Client: The target is a phage protein: MATQKQVEYVMSLQEQLELEDCEKYTDEQIKAMSHKEVSNVIENYKTSIRNEELYDECMSFGLPNC
The starting antibody Fv, numbered sequentially along each chain, is: VH: QVQLVQSGAEVKKPGSSVKVSCKASGGILSVFIHSWVRQAPGQGLEWMGWIFPRRRDTNYAQKFQGRVIITADESSNTAYMELNSLKSEDTAVYYCAKELLGEDEDDDGRHYTYTMIWGQGTMVTVSS VL: DIVLTQTPLSLPVSLGDQASISCRSSQSFLYSNGYSSVHWYLQKPGQSPKLLIYKNSLLESGVPDRFSGSGSGTDFTLKISRVEAEDLGVYFCSQALEPFTITFGAGTKLELK

Predicted complex (target, then binder):
Amino acid sequence: MATQKQVEYVMSLQEQLELEDCEKYTDEQIKAMSHKEVSNVIENYKTSIRNEELYDECMSFGLPNC
Amino acid sequence: QVQLVQSGAEVKKPGSSVKVSCKASGGILSVFIHSWVRQAPGQGLEWMGWIFPRRRDTNYAQKFQGRVIITADESSNTAYMELNSLKSEDTAVYYCAKELLGEDEDDDGRHYTYTMIWGQGTMVTVSS
Amino acid sequence: DIVLTQTPLSLPVSLGDQASISCRSSQSFLYSNGYSSVHWYLQKPGQSPKLLIYKNSLLESGVPDRFSGSGSGTDFTLKISRVEAEDLGVYFCSQALEPFTITFGAGTKLELK
């Protein structure tokens, strides 16, 4: 099952993404995840953070061909 | 991986409106751009617009500006496309699609987007 | 606005043939950072389009290596080294321009002779 460090990391990523409450996993939900499940959530969140960074870069430059 | 499941087929009269839904599963909809693309029978693909729900940004193809409204509901993880003042030439399959942004490592940070995941499509038939 | 011109519009083949599909972008000059990439989709009869090749030449996961993509500037090509029955359908190229507006080519129908 998820370790306390994994639970804390998921929670921090949810705050970094500024997810709405309805979009977040609760502490209990994360604790119940297998190691594979929680790893997949972490990877998905990190991909989402990168995607938002690329969007903001593209919109701020005005002229990268994106 | 994310799956996009769209609402069912619709038959509409000219002058009415249609609202097609696109529910994401296996990922969070609000943190990616989602496009809407249509395909008239026997025709090619026509991009209609996109939404980035987290940034509250939309962009519509000029052809559809004033007739299309793209929205999202974060609580249901669902995007919507509404097309107003329907005409017979609006008869088409309507797709939602998840876009992925990338950066070309070999160029001067050039950004690109491509349609990674497509919904199954929603047939909208406009007839009198 | 970008126009993507695909040739041919119809490509009749026998199974086992090589196939080559062209996509040409009307964008003669990009912004200061070069030309935009082209992406390729296959739409099989009765299905939604599926990503096949992205960034000109990178194969999407699960796409067999008989597919290849190439191109530079405004000219892009998709090749199939040996056509199989599951390759039949309509191939679309696409290109995006700021802010993420998307254009598709008209499509190339790969069909049996």

Consultant: All structures and outcomes here are computed predictions, with nothing measured experimentally.

Client: The first mutant has heavy-chain p.Phe52Leu and p.His111Gly. Phe52 rests against target Tyr55, while His111 contacts target Leu54, Cys58 and Cys66 and hydrogen-bonds to Glu57. Is the predicted effect on affinity positive, negative, or null?

Consultant: Negative, so the start remains the baseline. Neither new residue holds a steady contact, and the pose shifts. Losing both rings probably costs packing, though their shares cannot be separated.

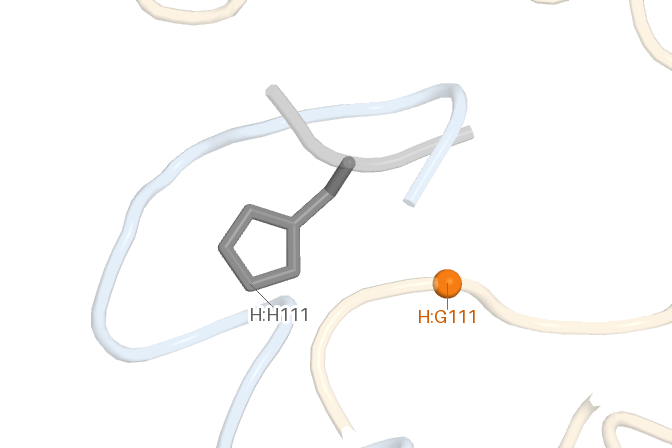
Heavy-chain p.His111Gly, old side chain gray and new residue orange, with no target residue near enough to appear in blue. Each close-up shows one of several predicted models, with close polar atoms joined by dashes; the discussion ignores those that don't recur across predictions.

Client: Take heavy-chain p.Ile28Val and p.Arg54Lys. Ile28 touches target Leu19, Glu23 and Tyr45. Arg54 touches target Leu19, hydrogen-bonds to the Leu17 backbone and pairs with Glu23. Is this mutant predicted to bind less well than the baseline?

Consultant: No, better binding is predicted, and both substitutions carry forward. Val28 gives up only target Tyr45. Lys54 keeps the backbone bond but moves its salt bridge to target Glu52, possibly a better-placed partner.

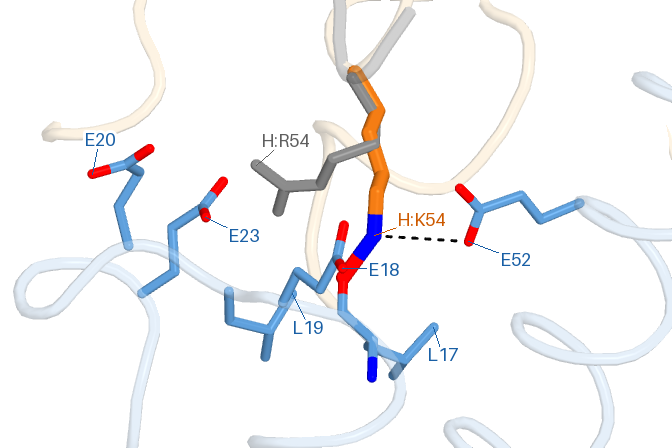
Heavy-chain p.Arg54Lys with target Leu17, Leu19, Glu23 and Glu52.

Client: Heavy-chain Phe32 now grazes target Asn51, and light-chain Ser32 has no steady partner. Rate heavy-chain p.Phe32Met with light-chain p.Ser32Ala for predicted affinity.

Consultant: Null, most likely, so the baseline stays. Met32 only brushes target Asn44, and Ala32 target Pro64, probably too lightly to matter.

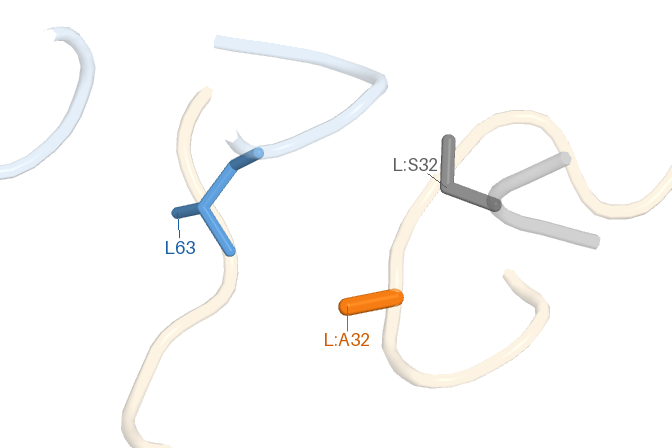
Light-chain p.Ser32Ala with target Leu63.

Client: Next come heavy-chain p.Phe52Tyr and p.His111Leu. Phe52 lies against target Tyr55, while His111 has no stable contact in this baseline. Plainly, do they help or harm predicted binding?

Consultant: They are predicted to help, and join the baseline. Tyr52 keeps target Tyr55, and Leu111, in CDR-H3, settles against Leu54 and Cys58 on a target helix. Covering that nonpolar patch may explain the gain, although the pose also shifts, bringing heavy-chain Phe32 and Lys98 onto target Asn44.

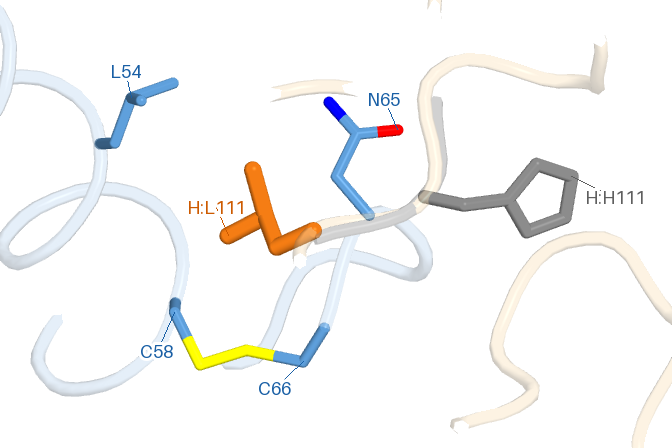
Heavy-chain p.His111Leu with target Leu54, Cys58, Asn65 and Cys66.

Client: Consider light-chain p.Asn33Tyr and p.Phe100Pro. Asn33 skims target Cys66, and Phe100 sits against target Tyr55, Cys58 and Met59. Is the expected effect positive, negative, or null?

Consultant: Negative, so neither is kept. Tyr33 just reaches target Asn65, and Pro100 makes no lasting contact. Proline's small ring presumably cannot cover the hydrophobic surface that phenylalanine does.

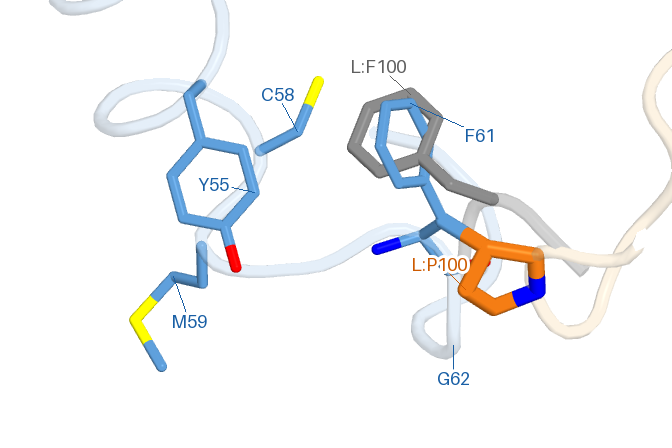
Light-chain p.Phe100Pro with target Tyr55, Cys58 and Met59.

Client: Heavy-chain Val31 contacts target Ser48, and heavy-chain Tyr52 contacts target Tyr55. Would a mutant with p.Val31Leu and p.Tyr52Phe be expected to bind less well?

Consultant: No, comparable binding is expected, and the baseline stands. Leu31 adds target Leu17, Leu19 and Tyr45, plus a backbone hydrogen bond to Ser48, while Phe52 retains target Tyr55. The extra contacts may add little, or may offset losing the hydroxyl.

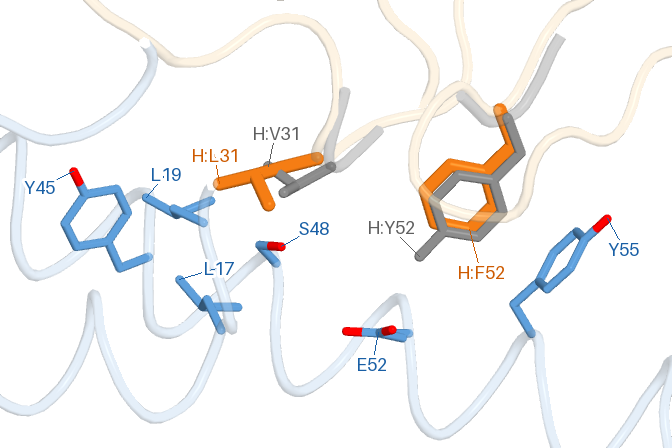
Heavy-chain p.Val31Leu and p.Tyr52Phe with target Leu17, Leu19, Tyr45, Ser48 and Tyr55.

Client: Rate heavy-chain p.Tyr52Arg with p.Leu111Val for predicted affinity. Tyr52 meets target Tyr55, and Leu111 covers target Leu54 and Cys58.

Consultant: Negative, most likely, so both are dropped. Arg52 keeps target Tyr55 and forms salt bridges to Glu52 and Asp56, but heavy-chain Lys54 loses its own bridge, suggesting competition for one acid. Val111 loses contact, apparently being too short.

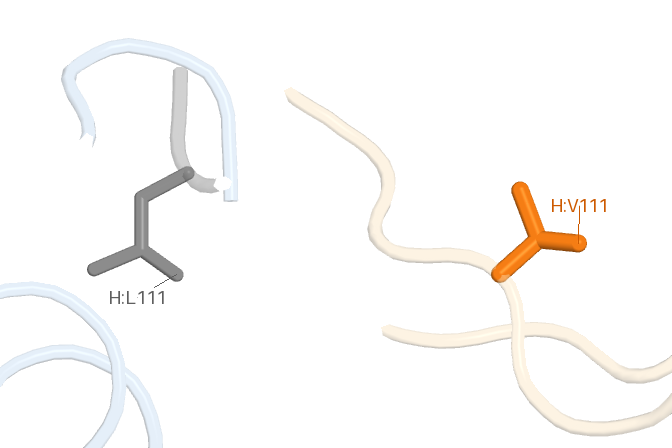
Heavy-chain p.Leu111Val, with no target residue close enough to draw.

Client: Heavy-chain Glu103 pairs with target Arg50 and touches Leu54, while heavy-chain Leu111 covers target Leu54 and Cys58. Tell me plainly whether p.Glu103Gln with p.Leu111Asn helps or harms.

Consultant: It harms predicted binding greatly, and the baseline holds. Gln103 touches target Arg50 but lacks the charge for a salt bridge, and polar Asn111 leaves the nonpolar patch. Both losses plausibly contribute.

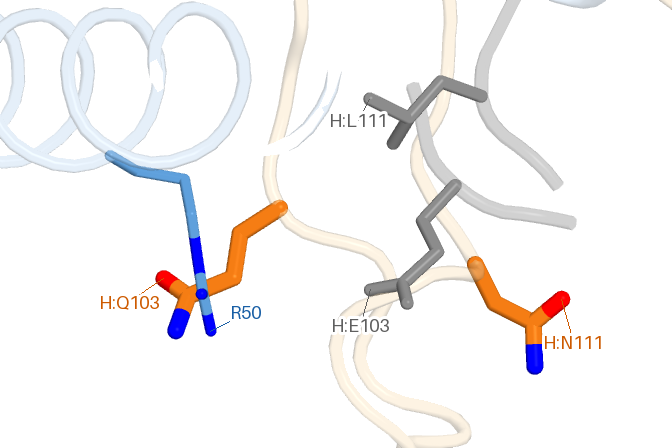
Heavy-chain p.Glu103Gln and p.Leu111Asn with target Arg50.

Client: What about heavy-chain p.Ile33Val and p.Leu100Lys? Ile33 leans on target Tyr55, and Leu100 grazes target Thr47 and Asn51. Is the computed effect positive, negative, or null?

Consultant: Strongly negative, so neither stays. Val33 loses target Tyr55, Lys100 keeps the same faint contacts, and heavy-chain Phe32 and Lys98 release target Asn44. Lost packing, a charge without a partner, or both could be responsible.

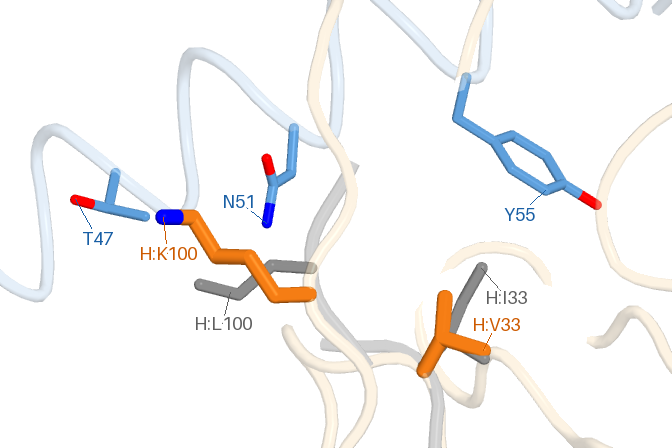
Heavy-chain p.Leu100Lys and p.Ile33Val with target Thr47, Asn51 and Tyr55.

Client: Heavy-chain Gly26 has no steady contact, and neighboring Gly27 scarcely reaches target Asn44. Is a mutant with p.Gly26Arg and p.Gly27Leu predicted to bind less well?

Consultant: No, similar binding is predicted, leaving the baseline unchanged. Arg26 pairs with target Glu37, and Leu27 rests on target Asn44, which loses its hydrogen bond from heavy-chain Lys98. Gains and losses may cancel.

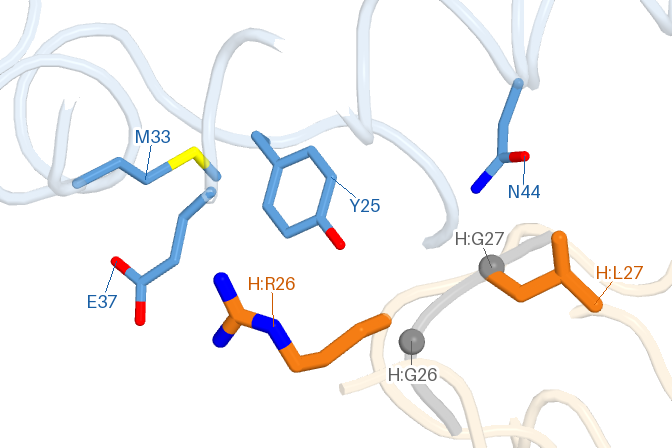
Heavy-chain p.Gly26Arg and p.Gly27Leu with target Tyr25, Met33, Glu37 and Asn44.

Client: Rate heavy-chain p.Tyr52Phe with light-chain p.Asn33Lys for predicted affinity. Tyr52 adjoins target Tyr55, and Asn33 brushes target Cys66.

Consultant: Negative, most likely, and neither is retained. Phe52 still meets target Tyr55, Lys33 grazes target Asn65, and heavy-chain Arg55 loses packing against target Glu52. These small changes do not clearly explain the result, and p.Tyr52Phe also appears in an earlier neutral mutant.

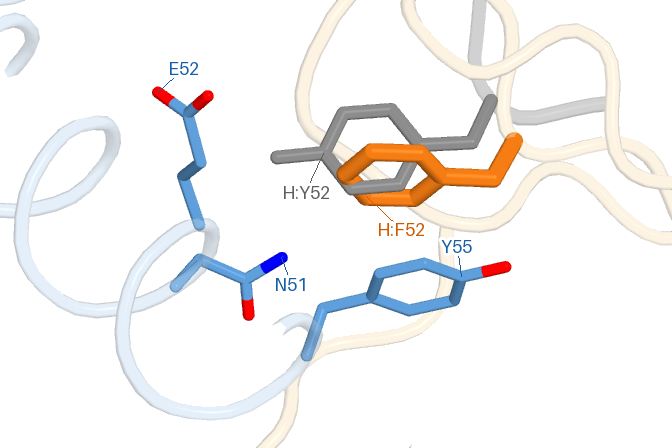
Heavy-chain p.Tyr52Phe with target Asn51, Glu52 and Tyr55.

Client: Now take heavy-chain p.Arg55Lys and p.Arg110Tyr. Arg55 lies against target Glu52 and Tyr55, with salt bridges to Glu52 and Asp56. Arg110 skims target Asn65. Do they help or harm?

Consultant: They help predicted binding, making this mutant the baseline. Lys55 preserves arginine's contacts. Tyr110 lies against Pro64 and Asn65 in the target's terminal loop, while heavy-chain Leu111 adds target Leu63, Cys66 and a backbone hydrogen bond to Asn65. Engaging that loop is a plausible explanation, though neither substitution is isolated.

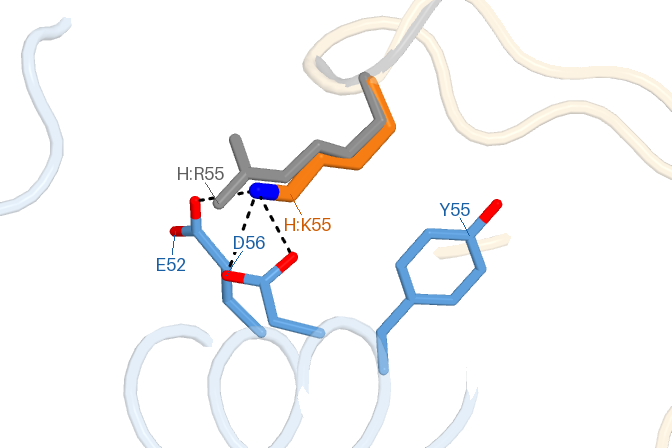
Heavy-chain p.Arg55Lys with target Glu52, Tyr55 and Asp56.

Client: Heavy-chain p.Lys55Trp and p.Tyr110Glu replace the lysine bridging target Glu52 and Asp56 and the tyrosine against target Pro64 and Asn65. Is the modelled effect positive, negative, or null?

Consultant: Strongly negative, so the baseline stays. Trp55 only grazes target Tyr55 and Asp56, Glu110 finds no stable partner, and the pose shifts. Removing both the complementary charge and the loop packing probably accounts for it.

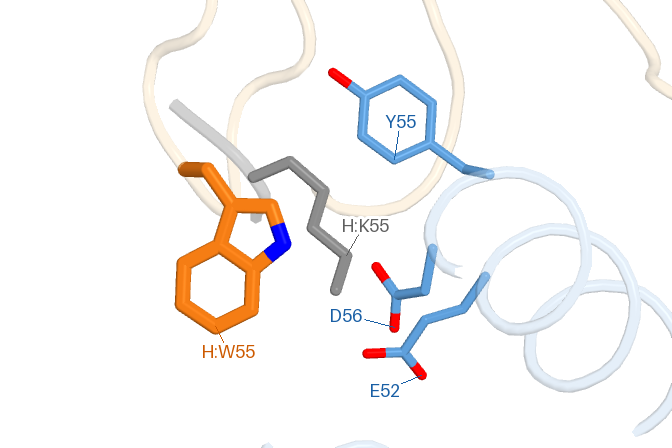
Heavy-chain p.Lys55Trp with target Glu52, Tyr55 and Asp56.

Client: Heavy-chain Gly109 brushes target Leu63 and Pro64, and light-chain Glu98 brushes target Asn65. Would a mutant with p.Gly109Asp and p.Glu98Leu be expected to bind less well than the baseline?

Consultant: No, comparable binding is expected, and neither substitution carries forward. Asp109 contacts target Pro64 and Leu98 target Cys66, so further packing on this loop does not seem to pay automatically.

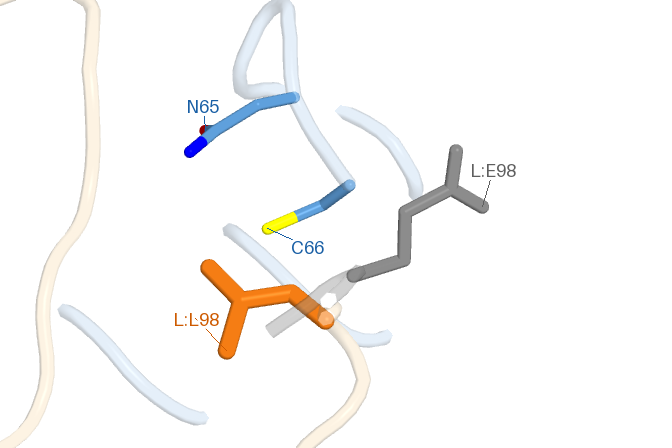
Light-chain p.Glu98Leu with target Asn65 and Cys66.

Client: Rate heavy-chain p.Leu101Phe with p.Asp108Glu for predicted affinity. Leu101 touches target Asn51, Leu54 and Tyr55, its backbone hydrogen-bonding to Asn51. Asp108 grazes target Pro64.

Consultant: Null, most likely, so the baseline stands. Both replacements keep those contacts, although heavy-chain Trp50 and Asp57 lose packing against target Tyr55. The larger ring seems tolerated without benefit.

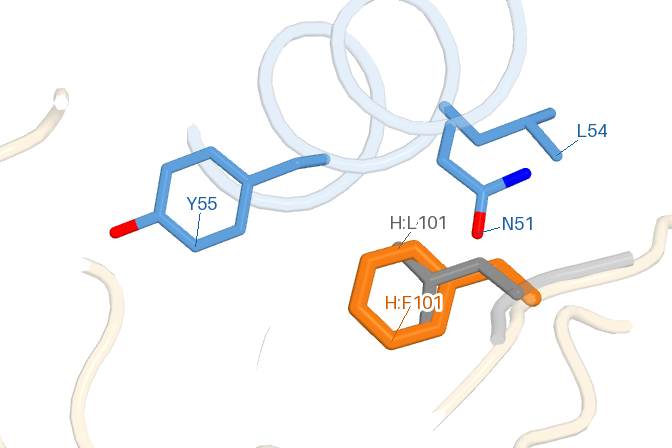
Heavy-chain p.Leu101Phe with target Asn51, Leu54 and Tyr55.

Client: Which design is best overall?

Consultant: The one carrying heavy-chain p.Ile28Val, p.Phe52Tyr, p.Arg54Lys, p.Arg55Lys, p.Arg110Tyr and p.His111Leu. It is predicted to bind far better than the start, with a confidently modelled interface. Its sequence is: VH: QVQLVQSGAEVKKPGSSVKVSCKASGGVLSVFIHSWVRQAPGQGLEWMGWIYPKKRDTNYAQKFQGRVIITADESSNTAYMELNSLKSEDTAVYYCAKELLGEDEDDDGYLYTYTMIWGQGTMVTVSS VL: DIVLTQTPLSLPVSLGDQASISCRSSQSFLYSNGYSSVHWYLQKPGQSPKLLIYKNSLLESGVPDRFSGSGSGTDFTLKISRVEAEDLGVYFCSQALEPFTITFGAGTKLELK

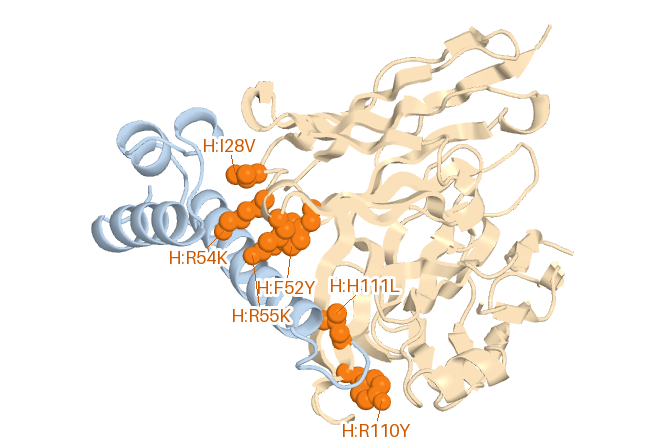
The final complex, target pale blue and binder pale orange, with side chains that differ from the start as orange spheres.

Client: What does this target want from a binder?

Consultant: The predictions favor hydrophobic cover over the target helix bearing Leu54, Tyr55, Cys58 and Met59. That comes from aromatic heavy-chain Trp50 and Tyr52, aliphatic heavy-chain Ile33, Leu101 and Leu111, and light-chain Phe100. Heavy-chain Tyr110 and Leu111 extend it onto the target's terminal loop.

Around that core, they favor complementary charges: lysines at heavy-chain 54 and 55 facing the acidic patch of target Glu52 and Asp56, and heavy-chain Glu103 facing target Arg50.

They disfavor mutants that shorten the core side chains, make heavy-chain 111 small or polar, put lysine at heavy-chain 100, or remove the charge at heavy-chain 55 or 103. Extra contacts at the edges often bring no predicted gain. Because every mutant pairs two substitutions, each single-position preference remains an inference.